# Mutating a nanobody against a YjjG-family nucleotidase

The target is a noncanonical pyrimidine nucleotidase (YjjG family) from Marispirochaeta aestuarii: MKTYELVFIDADDTLFDYRKAEKEALSGAFQSHDISINDEIIKSYGSINKELWRKYEKNEITQEALRTERFRLLFNDLSLTIDHASFSEIYLDFLSNSAVLMENADTICRYLHENYTTVIITNGISKVQRNRFDKSPIRDCFDYLVISEEAGCNKPHIGIFEYAEQITGFSDREKMIIVGDSLTSDIAGGINYGIDTCWLNLHGTDNTKGIQPTYSVSNLLELRNIL

The starting nanobody, numbered sequentially rather than by an antibody scheme: EVQLVESGGGLVQPGGSLRLSCTTSTSISSFDRMGWYRQAPGKQRELVASIDDDGDTLYADSMKGRFTISRDNARNTVFLEMNNLTTEDTAVYYCNAYKRLAPWRSVVYWGQGTQVTVSS

Folding the sequences together gives this model.
Amino acid sequence: MKTYELVFIDADDTLFDYRKAEKEALSGAFQSHDISINDEIIKSYGSINKELWRKYEKNEITQEALRTERFRLLFNDLSLTIDHASFSEIYLDFLSNSAVLMENADTICRYLHENYTTVIITNGISKVQRNRFDKSPIRDCFDYLVISEEAGCNKPHIGIFEYAEQITGFSDREKMIIVGDSLTSDIAGGINYGIDTCWLNLHGTDNTKGIQPTYSVSNLLELRNIL
Amino acid sequence: EVQLVESGGGLVQPGGSLRLSCTTSTSISSFDRMGWYRQAPGKQRELVASIDDDGDTLYADSMKGRFTISRDNARNTVFLEMNNLTTEDTAVYYCNAYKRLAPWRSVVYWGQGTQVTVSS
Repeated sequence: MKTYELVFIDADDTLFDYRKAEKEALSGAFQSHDISINDEIIKSYGSINKELWRKYEKNEITQEALRTERFRLLFNDLSLTIDHASFSEIYLDFLSNSAVLMENADTICRYLHENYTTVIITNGISKVQRNRFDKSPIRDCFDYLVISEEAGCNKPHIGIFEYAEQITGFSDREKMIIVGDSLTSDIAGGINYGIDTCWLNLHGTDNTKGIQPTYSVSNLLELRNIL
Repeated sequence: EVQLVESGGGLVQPGGSLRLSCTTSTSISSFDRMGWYRQAPGKQRELVASIDDDGDTLYADSMKGRFTISRDNARNTVFLEMNNLTTEDTAVYYCNAYKRLAPWRSVVYWGQGTQVTVSS
């Protein structure tokens, strides 16, 4: 009988609807410059941001550089003359005030917290993550918040999990599992660290990465069949 | 404002020993855990050892038996004793301190780091 005591769970696109938060933050930041967002801006930003976060996973860019570089590239693509550093601060302020949950995230987070030590583990920005959790209905539904910016290490590397060991005092890897939507971040990270993994495949995407999770689920509530 | 200042780094030959110190500007008993990390060039930061306010310790698997973390509350200092050093121990060593008020309201402090170089 496999018995877990500690559950790591990802934040963005697992518990929080990052895409909706991102759209709202872009809208707010552009509106402060009297620009209405449109599908071109959203698509361009999404592509740029996704690529930069992939570079971050590979240690090819720092998180500090990423948060302004995405807007430098975006404004170049859109032929806009806006100070990308100051725009980034406005964007992050809007993003940090968004606490839009994924469907059933509150139900599942409460369930996990009642039954396990729960650790949020995110490749994210401290200012954004701490403020959004504080404002969310799930702020009391977990035990620890582990943020890559604060740890000085990020998923999929083992250092962020070792940081979690320090702050929780829990190190029995046989009793740990990670839940997340990202094969290259969450699942690869759990495999690298030597813990069980549960892939949250909300969109029915084929696993073309050759990264084999211990479990796969198609929605958050299915976690109760495993945990 | 909490400040952590590391000292005791330097150049040492393989097989040698060093003692690192981390002195805080506030009482170390106010933190839930303190620890030592290291970062070699081109690598991510990794845990070396940690100690909580009760004196319970945690060591990374590769450090067991060679490194010892300890604390001195009267001096507001946490120590890392490093023995049998090899060239693979060459890194910047960072001290940190963690204080938890609530899951979403916690803070981590990092020192500036001290260089340890192991070479013959």

The nanobody's framework and CDR1 lie against the target helix carrying E162, Y163, Q166 and I167. CDR3 reaches across to a second patch, formed by target R130, D134 and the stretch from R139 to Y144. All structures and outcomes here are model predictions, with no experimental test behind them.

Mutations are always in the nanobody. Each candidate is built on and compared with the reference, meaning the best design so far.

## R105Y

R105 in CDR3 only grazes target R130. Replacing it with tyrosine is predicted to destabilize the complex. Y105 is just as marginal, and binder P103 loses contact with target D143, so the cost may come from a disturbed loop.

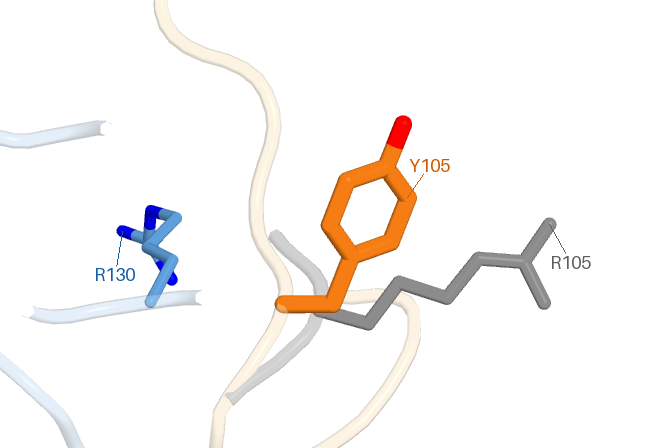
R105Y near target R130, with the old side chain gray, the new one orange and target residues blue. The close-ups each come from a single predicted structure, whose polar contacts are dashed; some don't hold up in repeat predictions, and the text doesn't count them.

## L58I

L58 in CDR2 rests against target E165. The isoleucine variant is expected to be a weaker binder. I58 touches target G169 instead, and binder R100 gains a hydrogen bond to target Y144. Branching close to the backbone may fit poorly here.

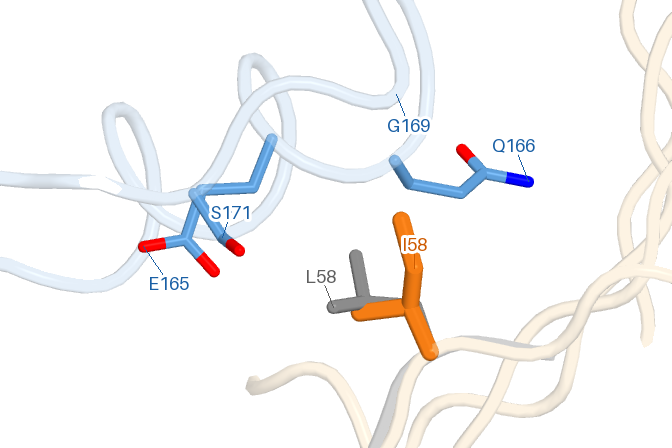
L58I with target E165, Q166, G169 and S171.

## G35H/Y98I

G35 in CDR1 is just within reach of target Q166, while Y98 in CDR3 leans on target I167. The pair gives a large predicted loss, and the complex can no longer be modelled reliably. Histidine may crowd a spot that only had to hold glycine, but this candidate cannot separate the two mutations.

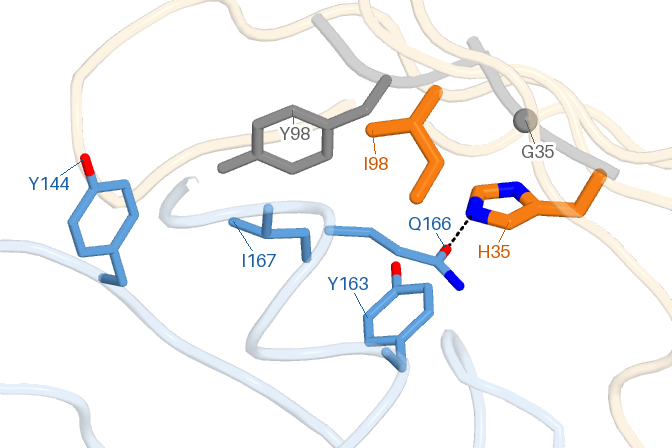
G35H/Y98I with target Y144, Y163, Q166 and I167.

## R105S

Serine shortens R105, which has only that faint contact with target R130. This candidate is predicted to bind worse. S105 remains peripheral, while binder W104 replaces P103 against target F142. Since both a large and a small neutral residue cost something, arginine's charge may matter.

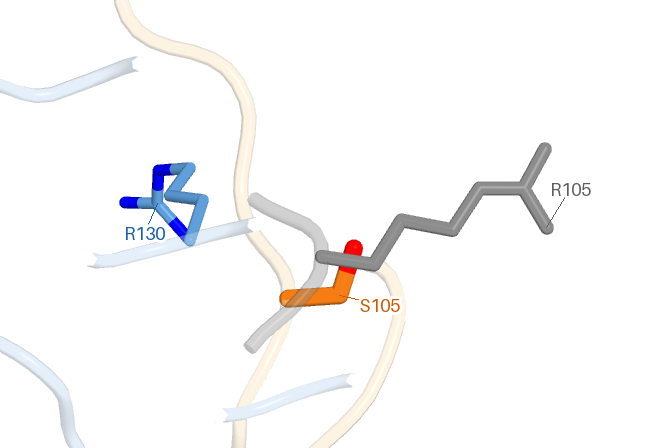
R105S beside target R130.

## S50R/R100Y

S50 in CDR2 sits against target Q166. R100 in CDR3 hydrogen-bonds to the backbone of target D143 and lies along Y144. Changing both is predicted to destabilize the complex severely, and no trustworthy binding arrangement emerges. Crowding at position 50 is one possible cause, and losing R100's hydrogen bond is another.

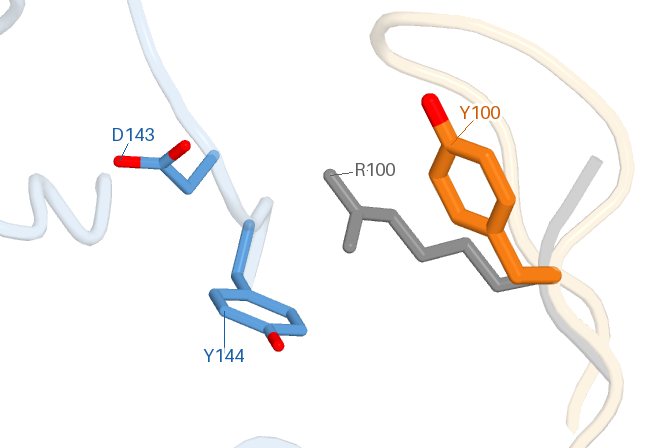
R100Y laid onto the reference pose, with target D143 and Y144.

## Y98I/P103R

Y98 contacts target I167, and P103 in CDR3 contacts target F142 and D143. The result is a predicted gain, and this candidate becomes the reference.

I98 nestles against target Q166 and I167, while R103 forms a salt bridge with target D140. Binder R100 moves its hydrogen bond to the backbone of target I167, and W104 picks up target F133 and the R139 backbone. Both charge pairing and a better-seated loop could contribute, so neither mutation gets sole credit. Y98I's presence here also makes G35H the likelier problem in the earlier pair.

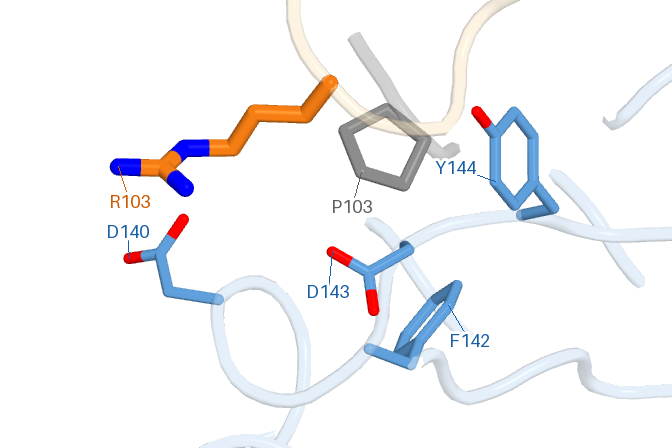
P103R with target D140, F142, D143 and Y144.

## D54E

D54 in CDR2 makes no lasting contact with the target. Lengthening it to glutamate leaves predicted binding essentially unchanged, and the reference stays. E54 is also out of reach, which probably explains the indifference.

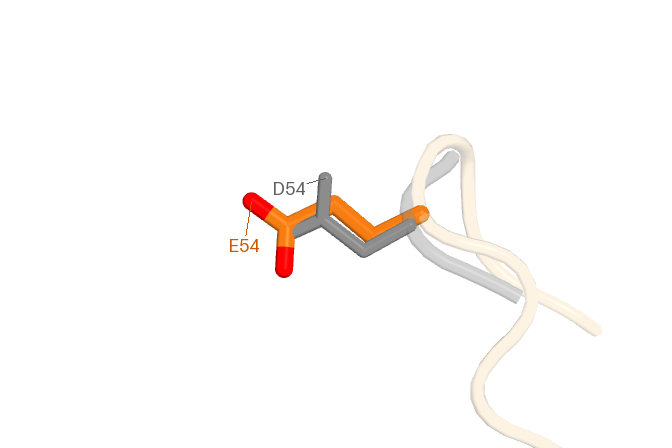
D54E, with no target residue close enough to draw.

## M34L/I98Q

M34 in CDR1 brushes target Q166, and I98 sits against target Q166 and I167. Together the mutations are predicted to destabilize the complex. L34 has no persistent contact, and Q98 hydrogen-bonds to target Y163. The whole nanobody shifts, costing framework Q44 its hold on target C153 and N154. A polar side chain may suit the surface around I167 poorly, though M34L could share the blame.

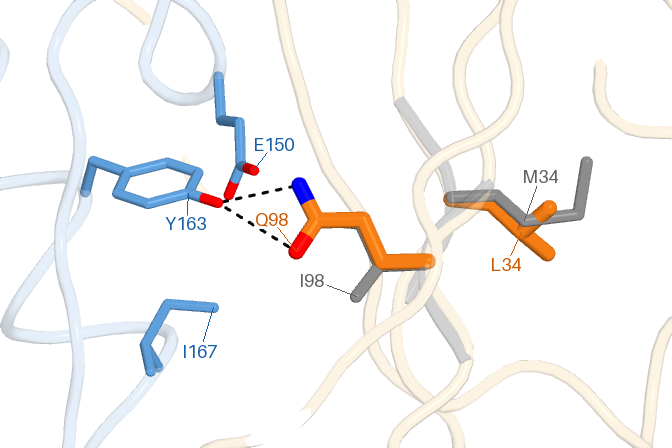
M34L/I98Q with target E150, Y163 and I167, the old binder laid onto the new pose.

## L58G

In the current reference, L58 only skims target E165 and S171. Removing its side chain is predicted to stabilize the complex, and L58G is carried forward. G58 has no regular partner on the target, so contacts don't explain the gain. Given the loss with isoleucine, bulk here may be a burden, or glycine may let the backbone relax.

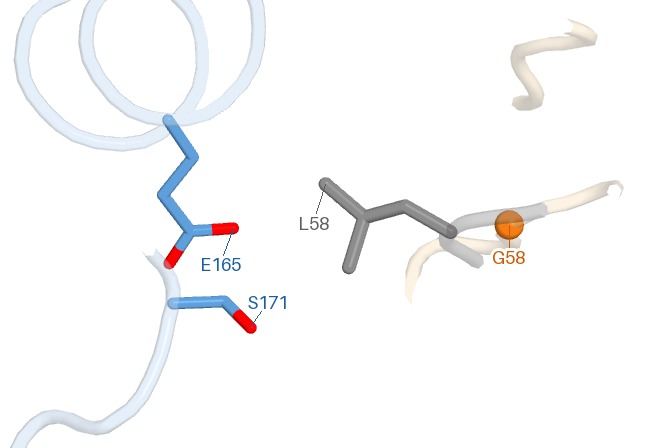
L58G with target E165 and S171.

## V108N

V108 in CDR3 lies against the ring of target Y163. With asparagine, the nanobody is predicted to bind worse. N108 keeps that contact and hydrogen-bonds to both Y163 and the backbone of target E150. Those bonds may not repay the cost of stripping water from a polar amide.

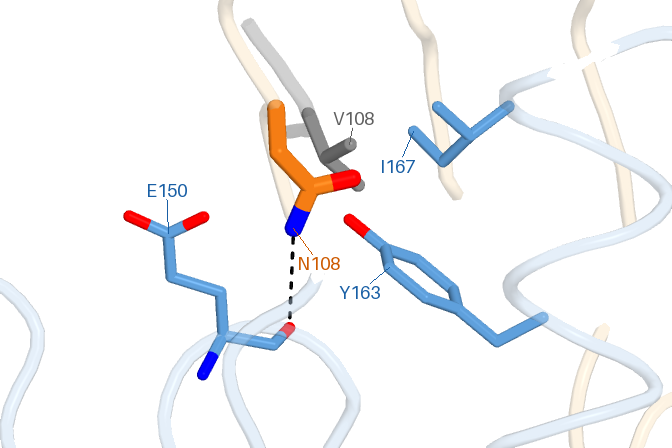
V108N with target E150, Y163 and I167.

## V108I

Isoleucine adds one carbon to the same valine next to target Y163. The predicted loss is large. I108 makes only glancing contact with target Y163 and I167. Binder R100 and W104 lose hydrogen bonds to the target backbone, although binder D61 gains a salt bridge with target R173. Together with V108N, this suggests a snug site that is particular about shape.

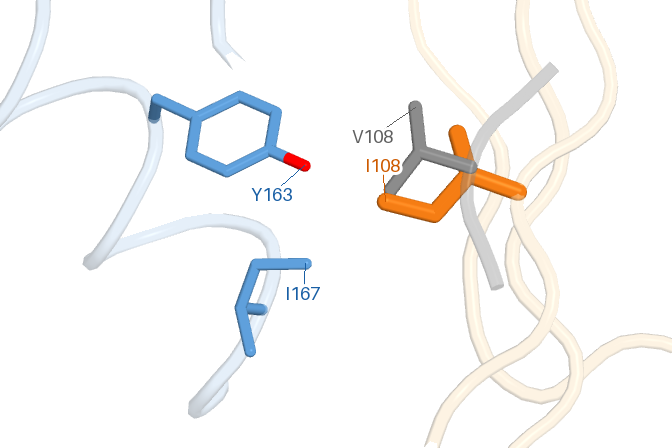
V108I with target Y163 and I167.

## R100G/S106N

R100 now hydrogen-bonds to the backbone of target Q166 and I167, while S106 in CDR3 scarcely reaches target R130. Predicted binding stays about level, so the reference is kept. G100 drops out of the interface, and N106 lightly touches target R130, L145 and I167. New hydrogen bonds from binder R33 to the target Q166 backbone and from the W104 backbone to target R130 may compensate.

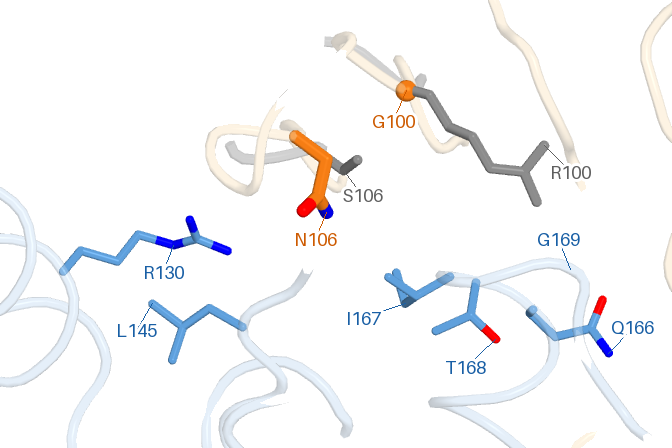
R100G/S106N with target R130, L145, Q166 and I167.

## I98V/W104L

I98 contacts target Q166 and I167. W104 in CDR3 is surrounded by target F133, D134, F142, Y144 and L145, and hydrogen-bonds to the backbone of R139 and D143. Shrinking both is expected to give a weaker binder. V98 hardly reaches its old partners, and L104 only brushes target D143 and Y144. Looser packing at either position could be responsible.

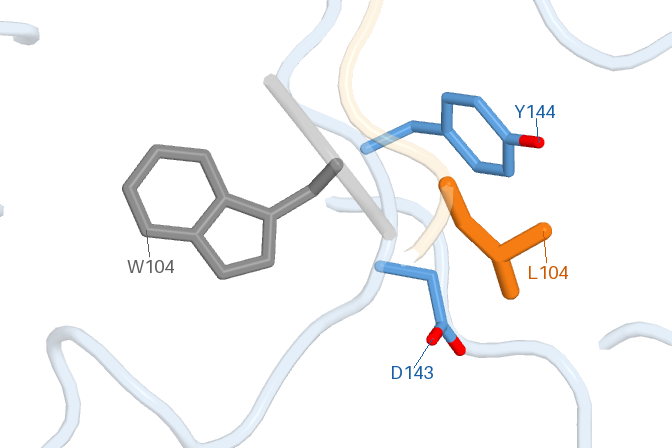
W104L with target D143 and Y144, the old binder laid onto the new pose.

## W104F/R105V

W104 occupies that largely aromatic patch, and R105 in this reference forms a salt bridge with target D134. This candidate is predicted to bind far worse. F104 touches only target D143 and Y144, V105 loses the target, and framework W110 gives up its hydrogen bond to the target E150 backbone. The missing salt bridge is a plausible cause, consistent with the other losses at position 105, but it is not isolated here.

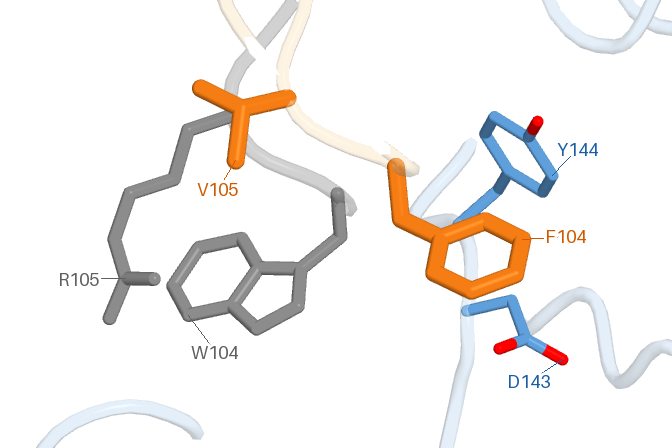
W104F/R105V with target D143 and Y144, the old binder laid onto the new pose.

## W104P

Proline alone replaces W104, with its broad contacts around target F133, F142 and Y144. There is no clear predicted gain or loss, and tryptophan stays. P104 touches just target F142 and D143, so contacts don't account for the tie. Proline may compensate by stiffening the loop. Tryptophan is apparently replaceable, which cautions against blaming the previous two losses on position 104 alone.

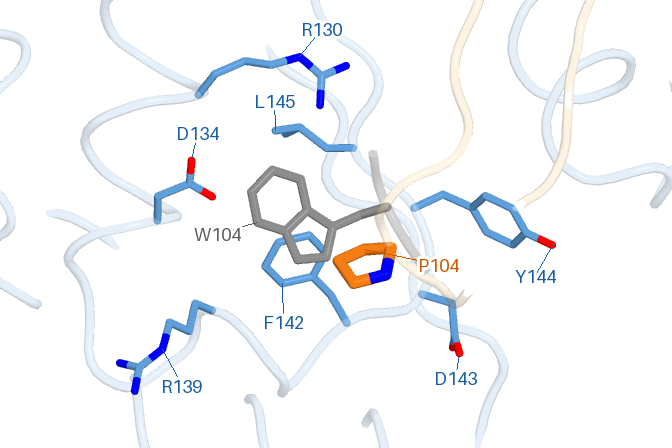
W104P with target F133's neighbor D134, and R139, F142, D143 and Y144.

## R33K

R33 in CDR1 lies against target Q166 and hydrogen-bonds to it. Lysine is predicted to bind about equally well and is not adopted. K33 keeps the contact without the hydrogen bond, suggesting that this bond contributes little.

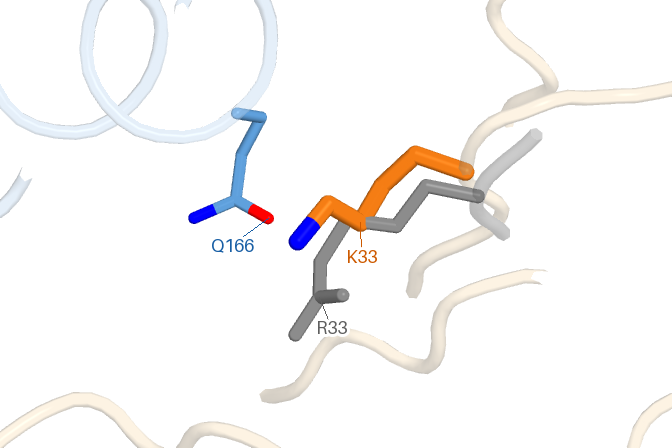
R33K beside target Q166.

## R33T

Threonine puts a short, neutral side chain in place of R33 and its hydrogen bond to target Q166. This is predicted to stabilize the complex, giving a new reference. T33 still touches Q166. Binder Y37 gains contact and a hydrogen bond with Q166, while binder L47, S50 and R100 lose interactions with it. Since lysine made no difference, a shorter or uncharged residue may let the framework settle better around this glutamine.

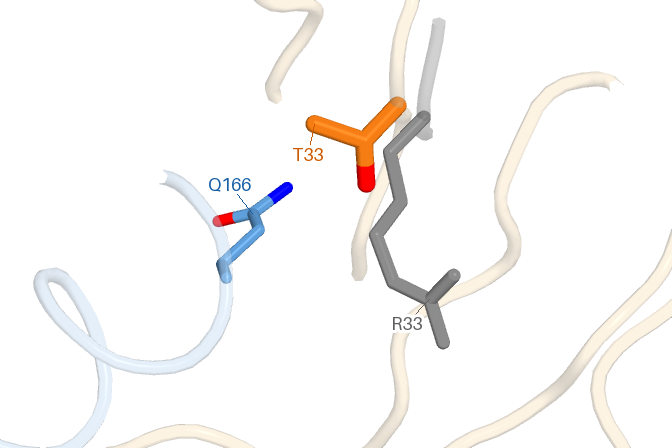
R33T beside target Q166.

## The final design

The best design overall carries R33T/L58G/Y98I/P103R. It has a confidently modelled interface and is expected to be a much stronger binder than the start.

Its sequence: EVQLVESGGGLVQPGGSLRLSCTTSTSISSFDTMGWYRQAPGKQRELVASIDDDGDTGYADSMKGRFTISRDNARNTVFLEMNNLTTEDTAVYYCNAIKRLARWRSVVYWGQGTQVTVSS

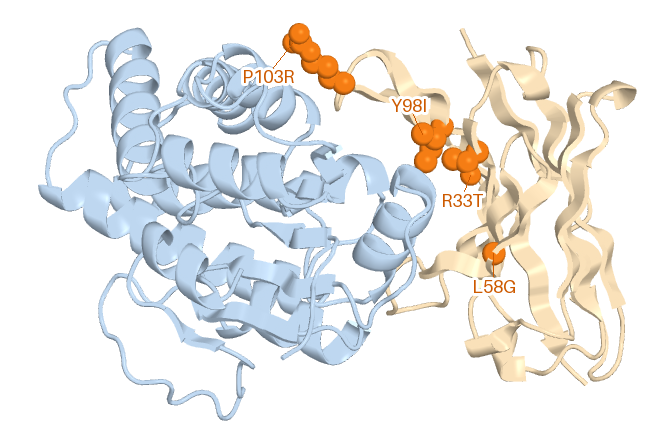
The final complex, with the target pale blue, the binder pale orange and the side chains that differ from the start as orange spheres.

## What this target wants

The modelled interface centers on target Q166, which hydrogen-bonds to binder Y37 and N96 and is flanked by T33, S50 and I98. Framework Q44, L47 and W110 add hydrogen bonds to target N59 and N154, E162 and E150, respectively. Y37, N96 and these framework residues were never varied, so their importance is inferred from contacts.

Along the helix, the predictions favor compact side chains: threonine at 33, valine at 108 and, with evidence only from paired mutations, isoleucine at 98. At the edge, they favor glycine at 58. On the second patch, they favor arginines at 103 and 105 facing target D140 and D134, although R103 was only introduced alongside Y98I. W104 covers the neighboring aromatic residues, but proline does about as well.

The predictions argue against replacing R105 with a neutral residue, putting isoleucine at 58, or changing V108 to isoleucine or asparagine. Less directly, they also warn against bulk at 35 and 50. Extra hydrogen bonds alone are a poor guide here, since several candidates gain them and are still predicted to bind worse.